# Minibinder design against a putative pre-16S rRNA nuclease

Putative pre-16S rRNA nuclease (target): MPEAGAILPDGTVLGFDVGSRRIGVAVGTALGAGARAVAVINVHASGPDWDALDRVHKEWRPDGLVVGDPLTLDDKHQPARKRAHAFARQLRERYALPVVLIDERSSSVEAAQRFARERADGRKRRRDAEALDAMAAAVIVERWLAAPDQATLLP

Starting binder: DEKDALKENLEERIERVESQMKVIDKEAKNVPSGDKEAKERLKNQKKQYKEAKKVFKDLLEEQ

Structure prediction before any mutation:
């Protein structure tokens, strides 16, 4: 059976915004009315900080995992797609959970818009830039919750 | 360390935004001259990316 159909719509998911040096993490469930930014994981020369990610996984006990896919026609973004896909395969191997990919081309724009609005409202301070990656992960989870049929099962 | 990692990720976001803006420019060149709705849509899309780029650049400078 395709693993994309294995993530129950009322279950808990962790979502990921994969960067070269930092990975944003968010949690979501349809029953909990949305997504919440929960962590940022460092990426070292040896790879992601799996001990830190294991703690997040243990805390939330997700039923499935959602990874942002930086779809692009530009050759400059091929490494980013390869990085996101490699991370998704590592997640599936480590946690034995369904992993899906979802288009995140505009998730960075949405995260920037939210950050700017929160700053204008006084809810984000100058040094809150560290939260941006986790906010981007929350956008990714929200998009999956809104349209799970648009996610692609990790091959 | 952590500050360098944050700066590098912000730089990566800026590069991706710039690449998407170039894709939008290429798409706009292929829009038929009579299709004003498509031209306006692409212009508005690019504006959103430009605004995101400014947010990321401001954050990078604040680091």
């Amino acid at each position: 059976m395709p693993e994309a159909g294995a993530i129950l719509p009322d279950g808990t998911v962790l979502g990921f915004d994969v960067g070269s040096r930092r990975i944003g993490v968010a949690v979501g469930t349809a029953l909990g009315a949305g997504a919440r930014a929960v962590a940022v994981i460092n990426v070292h020369a040896s790879g992601p900080d799996w001990d830190a990610l294991d703690r997040v996984h243990k805390e939330w006990r997700p039923d499935g995992l959602v990874v942002g896919d930086p779809l692009t026609l530009d050759d400059k973004h091929q490494p980013a797609r390869k990085r996101a896909h490699a991370f998704a395969r590592q997640l599936r191997e480590r946690y034995a959970l369904p992993v899906v990919l979802i288009d995140e081309r505009s998730s960075s724009v949405e995260a920037a818009q939210r950050f700017a609005r929160e700053r204008a409202d006084g809810r984000k301070r100058r040094r809150d830039a560290e939260a941006l990656d986790a906010m981007a992960a929350a956008v990714i989870v929200e998009r999956w919750l809104a349209a799970p049929d648009q996610a692609t099962l990790l091959p | 360390d952590e500050k360098d990692a944050l700066k590098e990720n912000l730089e990566e976001r800026i590069e991706r935004v710039e690449s998407q803006m170039k894709v939008i420019d290429k798409e706009a060149k292929n829009v038929p001259s009579g299709d004003k709705e498509a031209k306006e849509r692409l212009k508005n899309q690019k504006k959103q990316y430009k605004e995101a780029k400014k947010v990321f650049k401001d954050l990078l400078e604040e680091q």

All structures and outcomes here are computer predictions, and none has been measured in a lab.

## Helix 1 and the target's R21 and R22

Trial 1. The model suggests that D1→W + E2→L + D4→E + A52→S leaves affinity lower than in the parent sequence, the best design so far. Binder positions 1, 2 and 4 lose only glancing contacts with target R21 and N42, and S52 in helix 2 sits against target V109 as alanine does. These small changes hardly explain the drop, and the swaps are discarded.

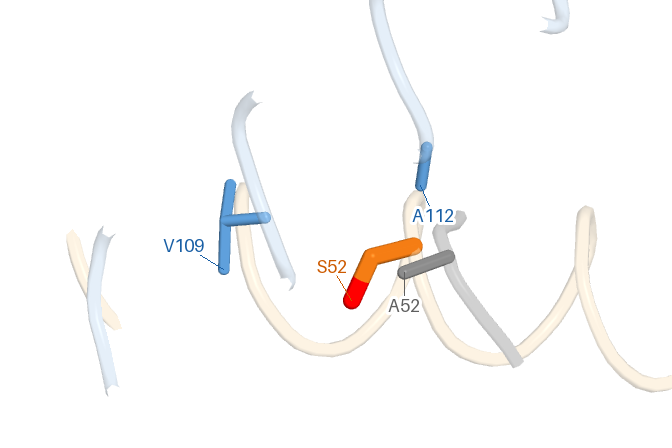
A52→S near target V109 and A112, with the old side chain gray, the new one orange and target residues blue. The close-ups each come from a single predicted structure, whose polar contacts are dashed; the description keeps to bonds found in a majority of the models.

Trial 2. When introduced into this binder, K3→Y + E8→Q + R13→A is predicted to impair binding severely. No reliable complex emerges, so the parent stays. Binder K3 has no steady partner, but E8 pairs with target R21, and R13 pairs with target D17 and D133 while hydrogen-bonding to S108. Removing those complementary charges is a plausible cause.

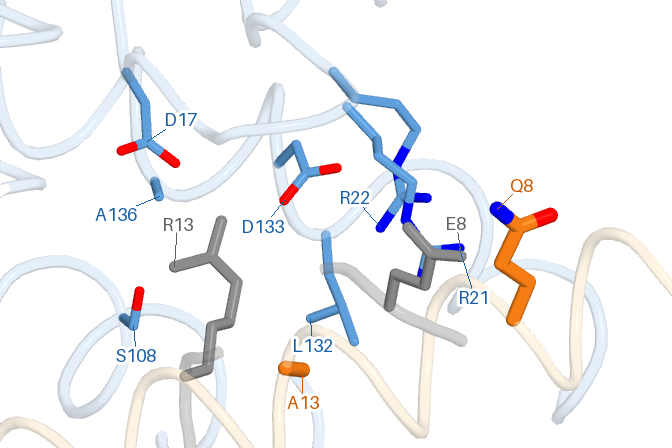
R13→A and E8→Q with target D17, R21, S108 and D133.

Trial 3. The short version for E2→D + N9→E + R16→Y + E62→N: likely much worse binding. The model cannot place the binder confidently, and the swaps are dropped. The parent's N9 hydrogen-bonds to the backbone of target R21 and R22, while its R16 and E62 form salt bridges with target E104 and R119. Neither tyrosine nor asparagine can supply those charges.

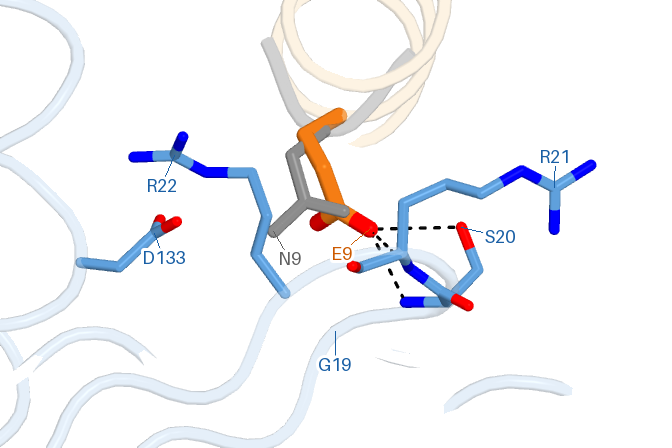
N9→E with target R21, R22 and D133.

## Helix 2 and the surface around target A112

Trial 4. If A5→D + R13→K + R16→Q + F56→M is introduced, the predicted verdict for binding is impairment. Binder D5 gains a salt bridge with target R21, and K13 keeps those with target D17 and D133 but loses the hydrogen bond to S108. Binder Q16 trades the E104 salt bridge for contact with target H77, and M56 covers less surface than phenylalanine. The losses seem to outweigh the gain, and the parent stands.

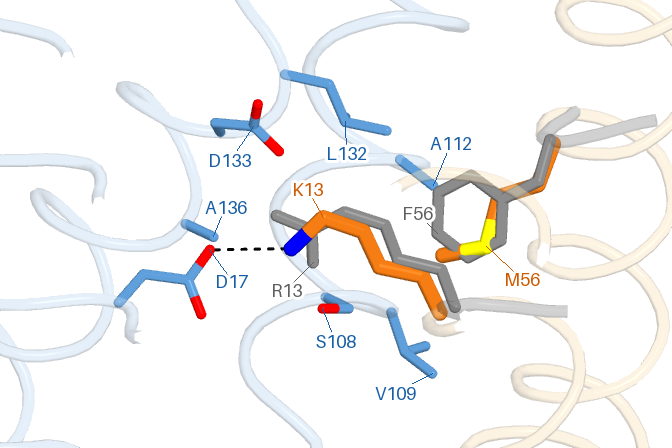
R13→K and F56→M with target D17, S108, A112, L132 and D133.

Trial 5. When L6→W + S19→Y + Q48→V + Q63→M enters the parent sequence, modelled binding is greatly weakened. Of the replaced residues, only L6 is closely engaged, lying against target R22, A129 and E130. Tryptophan may be too bulky there, but there is no dependable complex to check. The swaps are set aside.

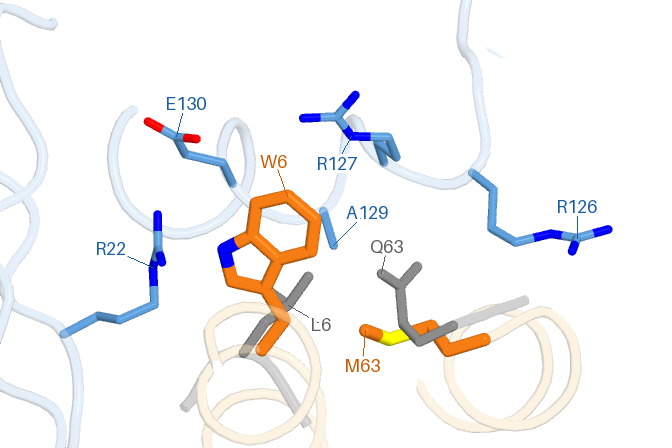
L6→W and Q63→M with target R22, R126, A129 and E130.

Trial 6. The model suggests that E2→R + E8→L + A52→I + F56→M leaves affinity far lower than before. The binder's position becomes uncertain, and the parent is kept. Leucine at 8 cannot form the salt bridge with target R21, and branched isoleucine at 52 may crowd target V109.

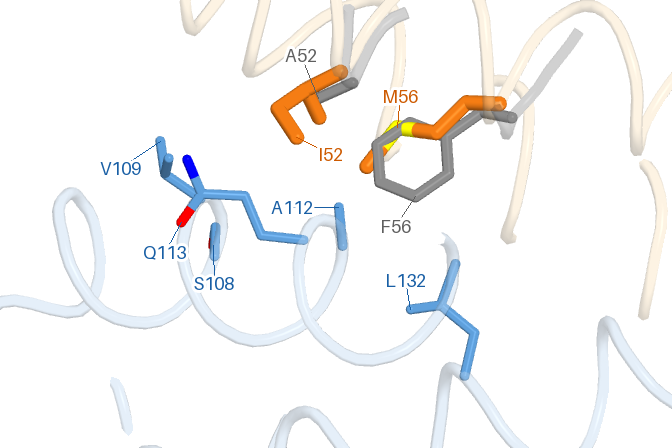
A52→I and F56→M with target S108, V109, A112 and L132.

Trial 7. In this binder, N9→Q + V55→W is expected to impair binding. The longer Q9 leaves the backbone of target R21 and R22 to hydrogen-bond with E130 and D133. Binder W55 spreads from target A112 onto F115, A116 and L132, while binder L59 loses F115. The large ring may displace its neighbor, and neither swap is kept.

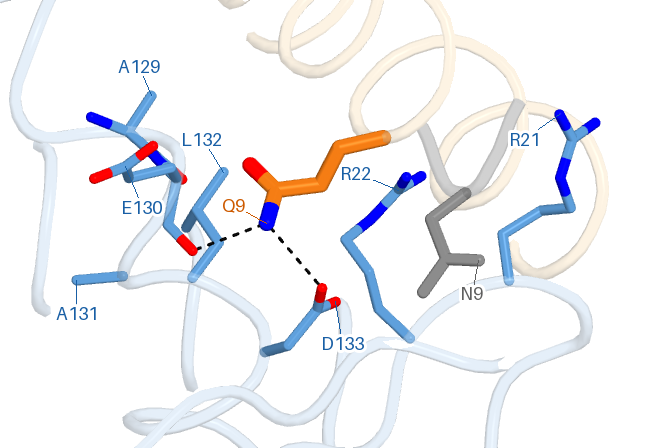
N9→Q with target R21, R22, E130 and D133.

Trial 8. The short version for A5→D + N9→S + F56→M + L59→I: likely worse binding. Binder D5 again pairs with target R21, and S9 exchanges asparagine's backbone bonds for a hydrogen bond to target D133. Binder M56 only grazes target L132, while I59 keeps F115 but shifts from A129 to D128 and L132. Altered helix 2 packing may be the cost, and the parent remains.

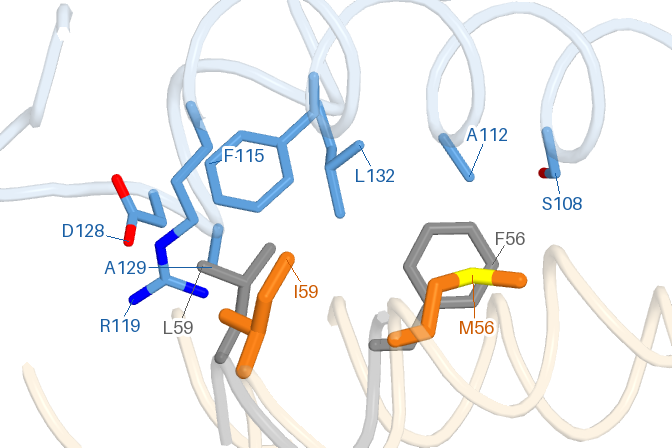
L59→I and F56→M with target A112, F115, D128, A129 and L132.

## Around target D17, S20 and D133

Trial 9. With D4→E + N9→S + R16→K, the computed verdict for binding is improvement. Binder E4 stays peripheral, S9 hydrogen-bonds to target D133, and K16 reaches target D17 as well as E104. Binder D58 also gains a salt bridge with target R119, though binder E12 loses its own with R83. Lysine may suit this acidic patch well, but no swap is tested alone, and E4 and S9 also occur in weaker designs. This becomes the parent sequence.

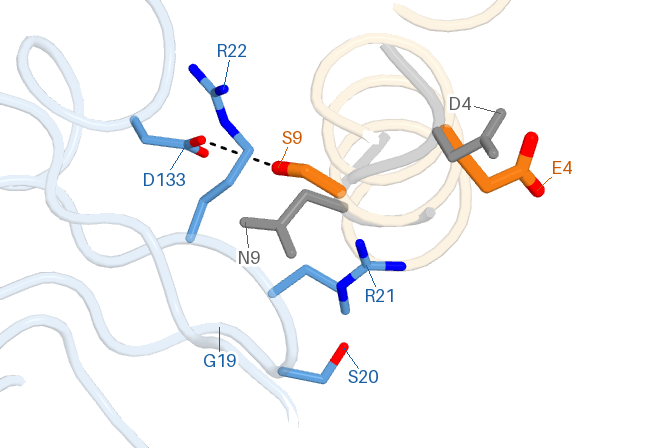
N9→S and D4→E with target R21, R22 and D133.

Trial 10. When E12→H + Q20→V is introduced into the parent sequence, predicted binding is sharply weakened. Binder E12 hydrogen-bonds to the side chain and backbone of target S20, whereas histidine merely rests on G19. Binder V20 keeps target R105 but loses T72. The S20 hydrogen bonds look important, and both swaps are dropped.

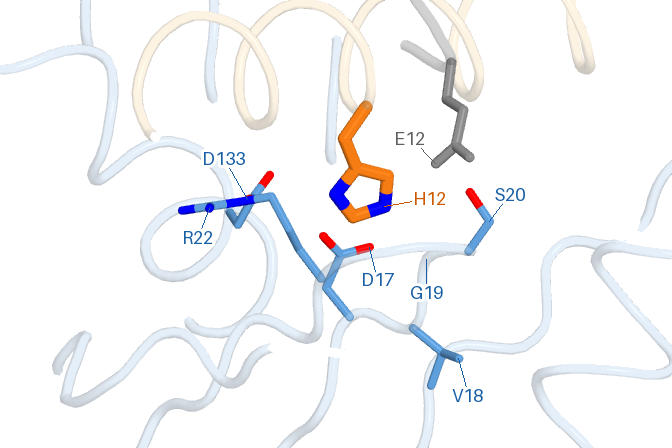
E12→H with target G19 and S20.

Trial 11. The model suggests that E2→K + E12→R + Y49→A + L59→F leaves affinity much lower. Binder R12 abandons target S20 for D17 and D133, acids that binder R13 already serves. Binder A49 loses tyrosine's hydrogen bond to the target R105 backbone and scarcely reaches V109, while F59 gains target R119 but loses R126 and L132. The new salt bridges apparently cannot compensate, so the parent stays.

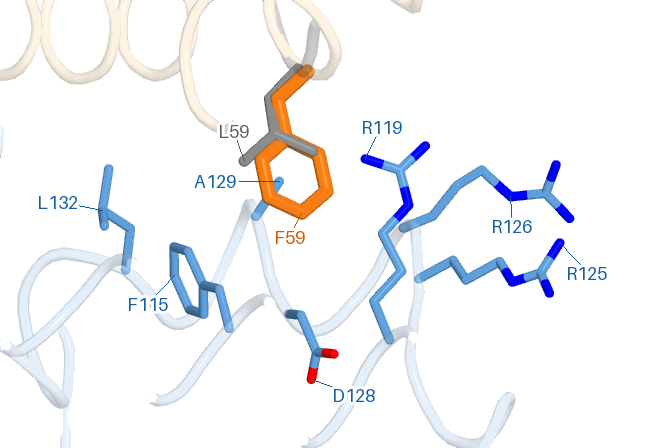
L59→F with target F115, R119, R126, A129 and L132.

Trial 12. Introduced into this binder, L6→R + E15→S impairs modelled binding. Leucine's packing on target A129 and E130 gives way to a positive charge beside target R22. That likely repulsion may outweigh the new hydrogen bond from binder S15 to target H77. The pair is discarded.

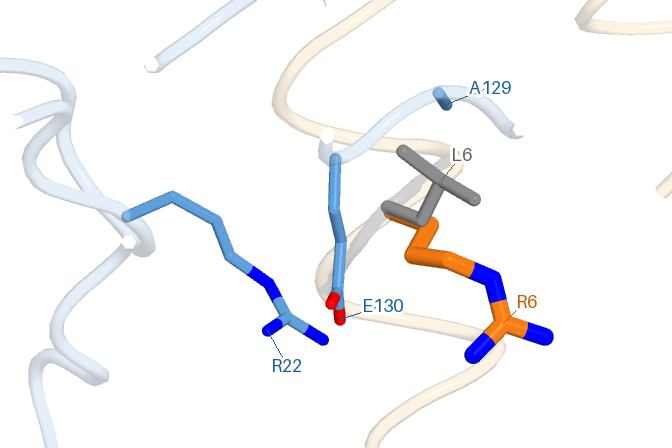
L6→R with target R22, A129 and E130.

Trial 13. The short version for R13→A + F56→E: likely far worse binding. As in the earlier trial with alanine at 13, no trustworthy complex forms. The salt bridges to target D17 and D133 become impossible, and a charge replaces the ring lying on target A112 and L132. Either could be responsible, and neither is kept.

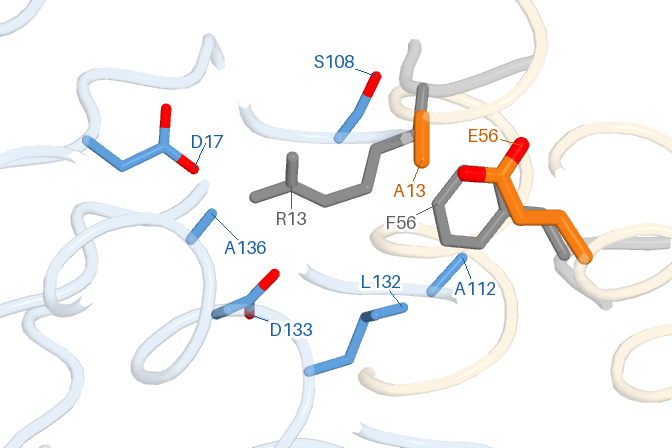
F56→E and R13→A with target D17, A112, L132 and D133.

## The target's R105 loop and the R126 region

Trial 14. If Q20→E + Y49→H is introduced, the expected verdict for binding is improvement. Binder E20 leaves target T72, stays against R105 and adds a hydrogen bond to the S106 backbone. Binder H49 loses the bond to the target R105 backbone but keeps V109. An acid plausibly suits the positive R105, though the two effects cannot be separated. Both swaps join the parent sequence.

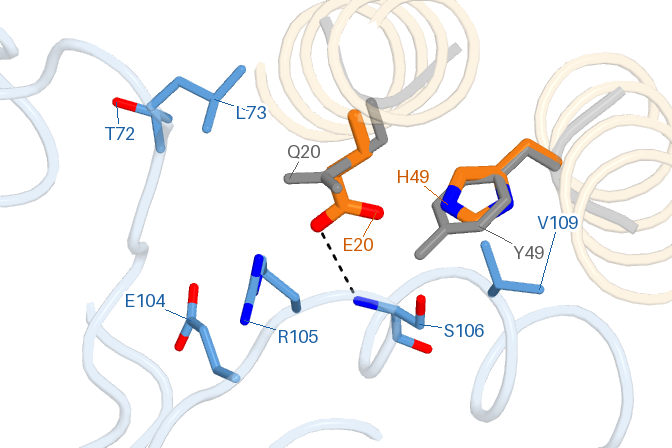
Q20→E and Y49→H with target T72, R105, S106 and V109.

Trial 15. When Q48→H + L59→K enters the parent sequence, computed binding is greatly weakened. Binder position 48 stays marginal, but K59 loses leucine's contacts with target R126 and L132, and neighboring D58 loses its bonds to target R119 and R126. A positive charge probably fits badly in a hydrophobic patch bordered by arginines. The parent is retained.

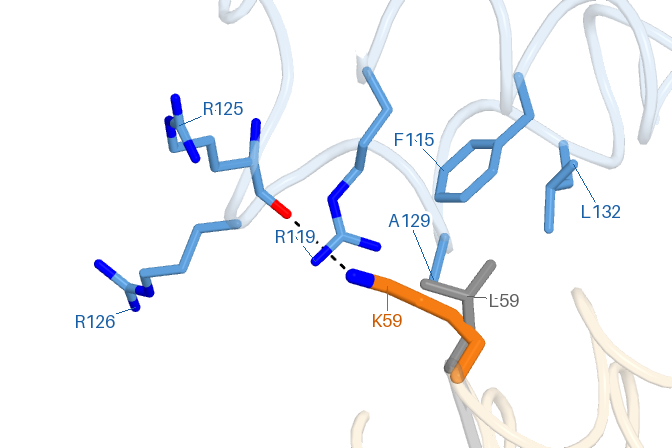
L59→K with target F115, R119, R126, A129 and L132.

Trial 16. The model suggests that A38→E + V55→I + F56→M + E62→A leaves affinity higher than before. Binder position 38 has no steady target contact, while I55 extends from target A112 to A116. Binder M56 only brushes target A112 and L132, and A62 stays against R126 without glutamate's salt bridge. Isoleucine's modest extra reach may help, but the contacts explain the gain only partly. All four swaps are carried forward.

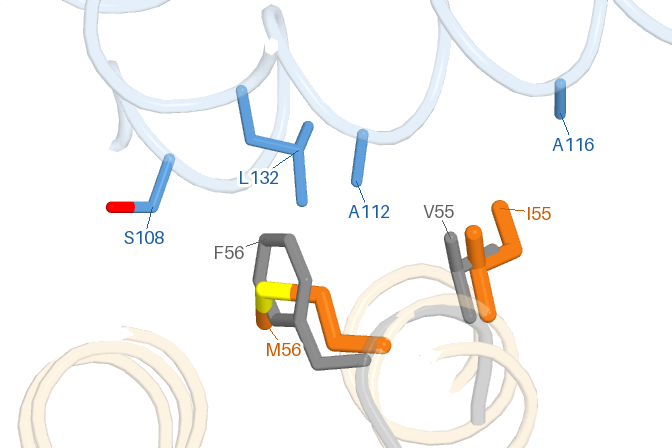
F56→M and V55→I with target S108, A112, A116 and L132.

Trial 17. Added to this binder, L6→A + V23→E is predicted to impair binding. Binder A6 no longer reaches target E130. Binder E23 hydrogen-bonds to the target L73 backbone but brings a negative charge near D74, and binder D58 loses its links to target R119 and R126. Lost packing and repulsion may both contribute, and the parent stands.

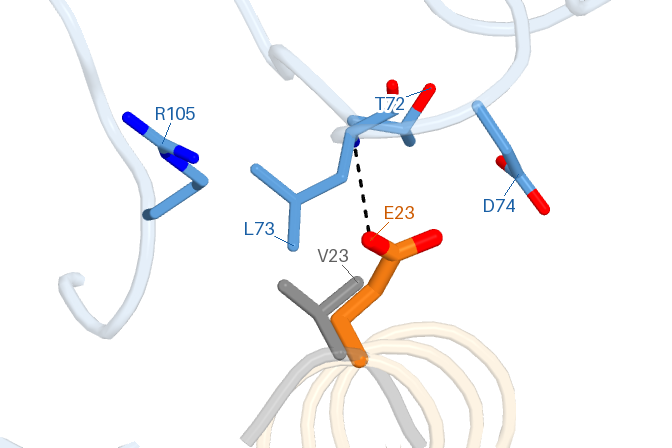
V23→E with target T72, L73 and D74.

## The overall best design

The design from trial 16 combines the swaps of trials 9, 14 and 16 and is predicted to bind far better than the start.

Final binder: DEKEALKESLEERIEKVESEMKVIDKEAKNVPSGDKEEKERLKNQKKQHKEAKKIMKDLLEAQ

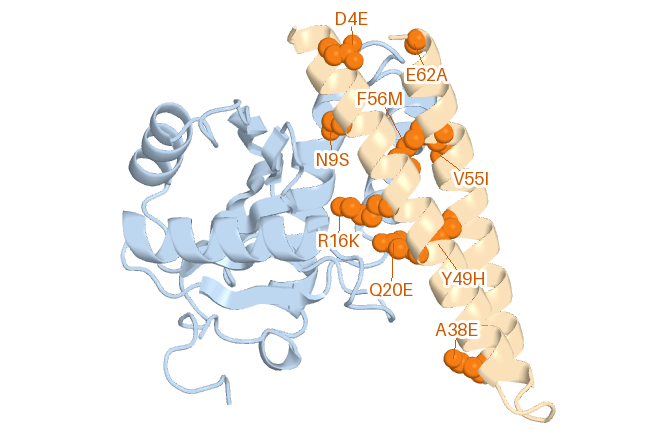
The final complex, with the target pale blue, the binder pale orange and side chains that differ from the start as orange spheres.

## What this target wants from a binder

On helix 1, the predictions favor matched charges and hydrogen bonds: E8 for target R21, E12 for S20, R13 for D17 and D133, K16 for D17 and E104, and E20 beside R105. A small polar S9 reaches target D133, while L6 and V23 supply hydrophobic packing on target E130 and L73.

On helix 2, they favor moderate-sized side chains: H49 and A52 on target V109, I55 on A112 and A116, and L59 on F115 and L132. Binder position 56 appears to accept phenylalanine or methionine, and an acidic D58 pairs with target R119 and R126.

The predictions argue against removing the charge at binder positions 8 or 13, replacing E12, or putting charges at 6, 23, 56 or 59. Large rings at 6, 55 and 59 also appear only in weaker designs. Because every trial combines swaps, each of these preferences is an inference.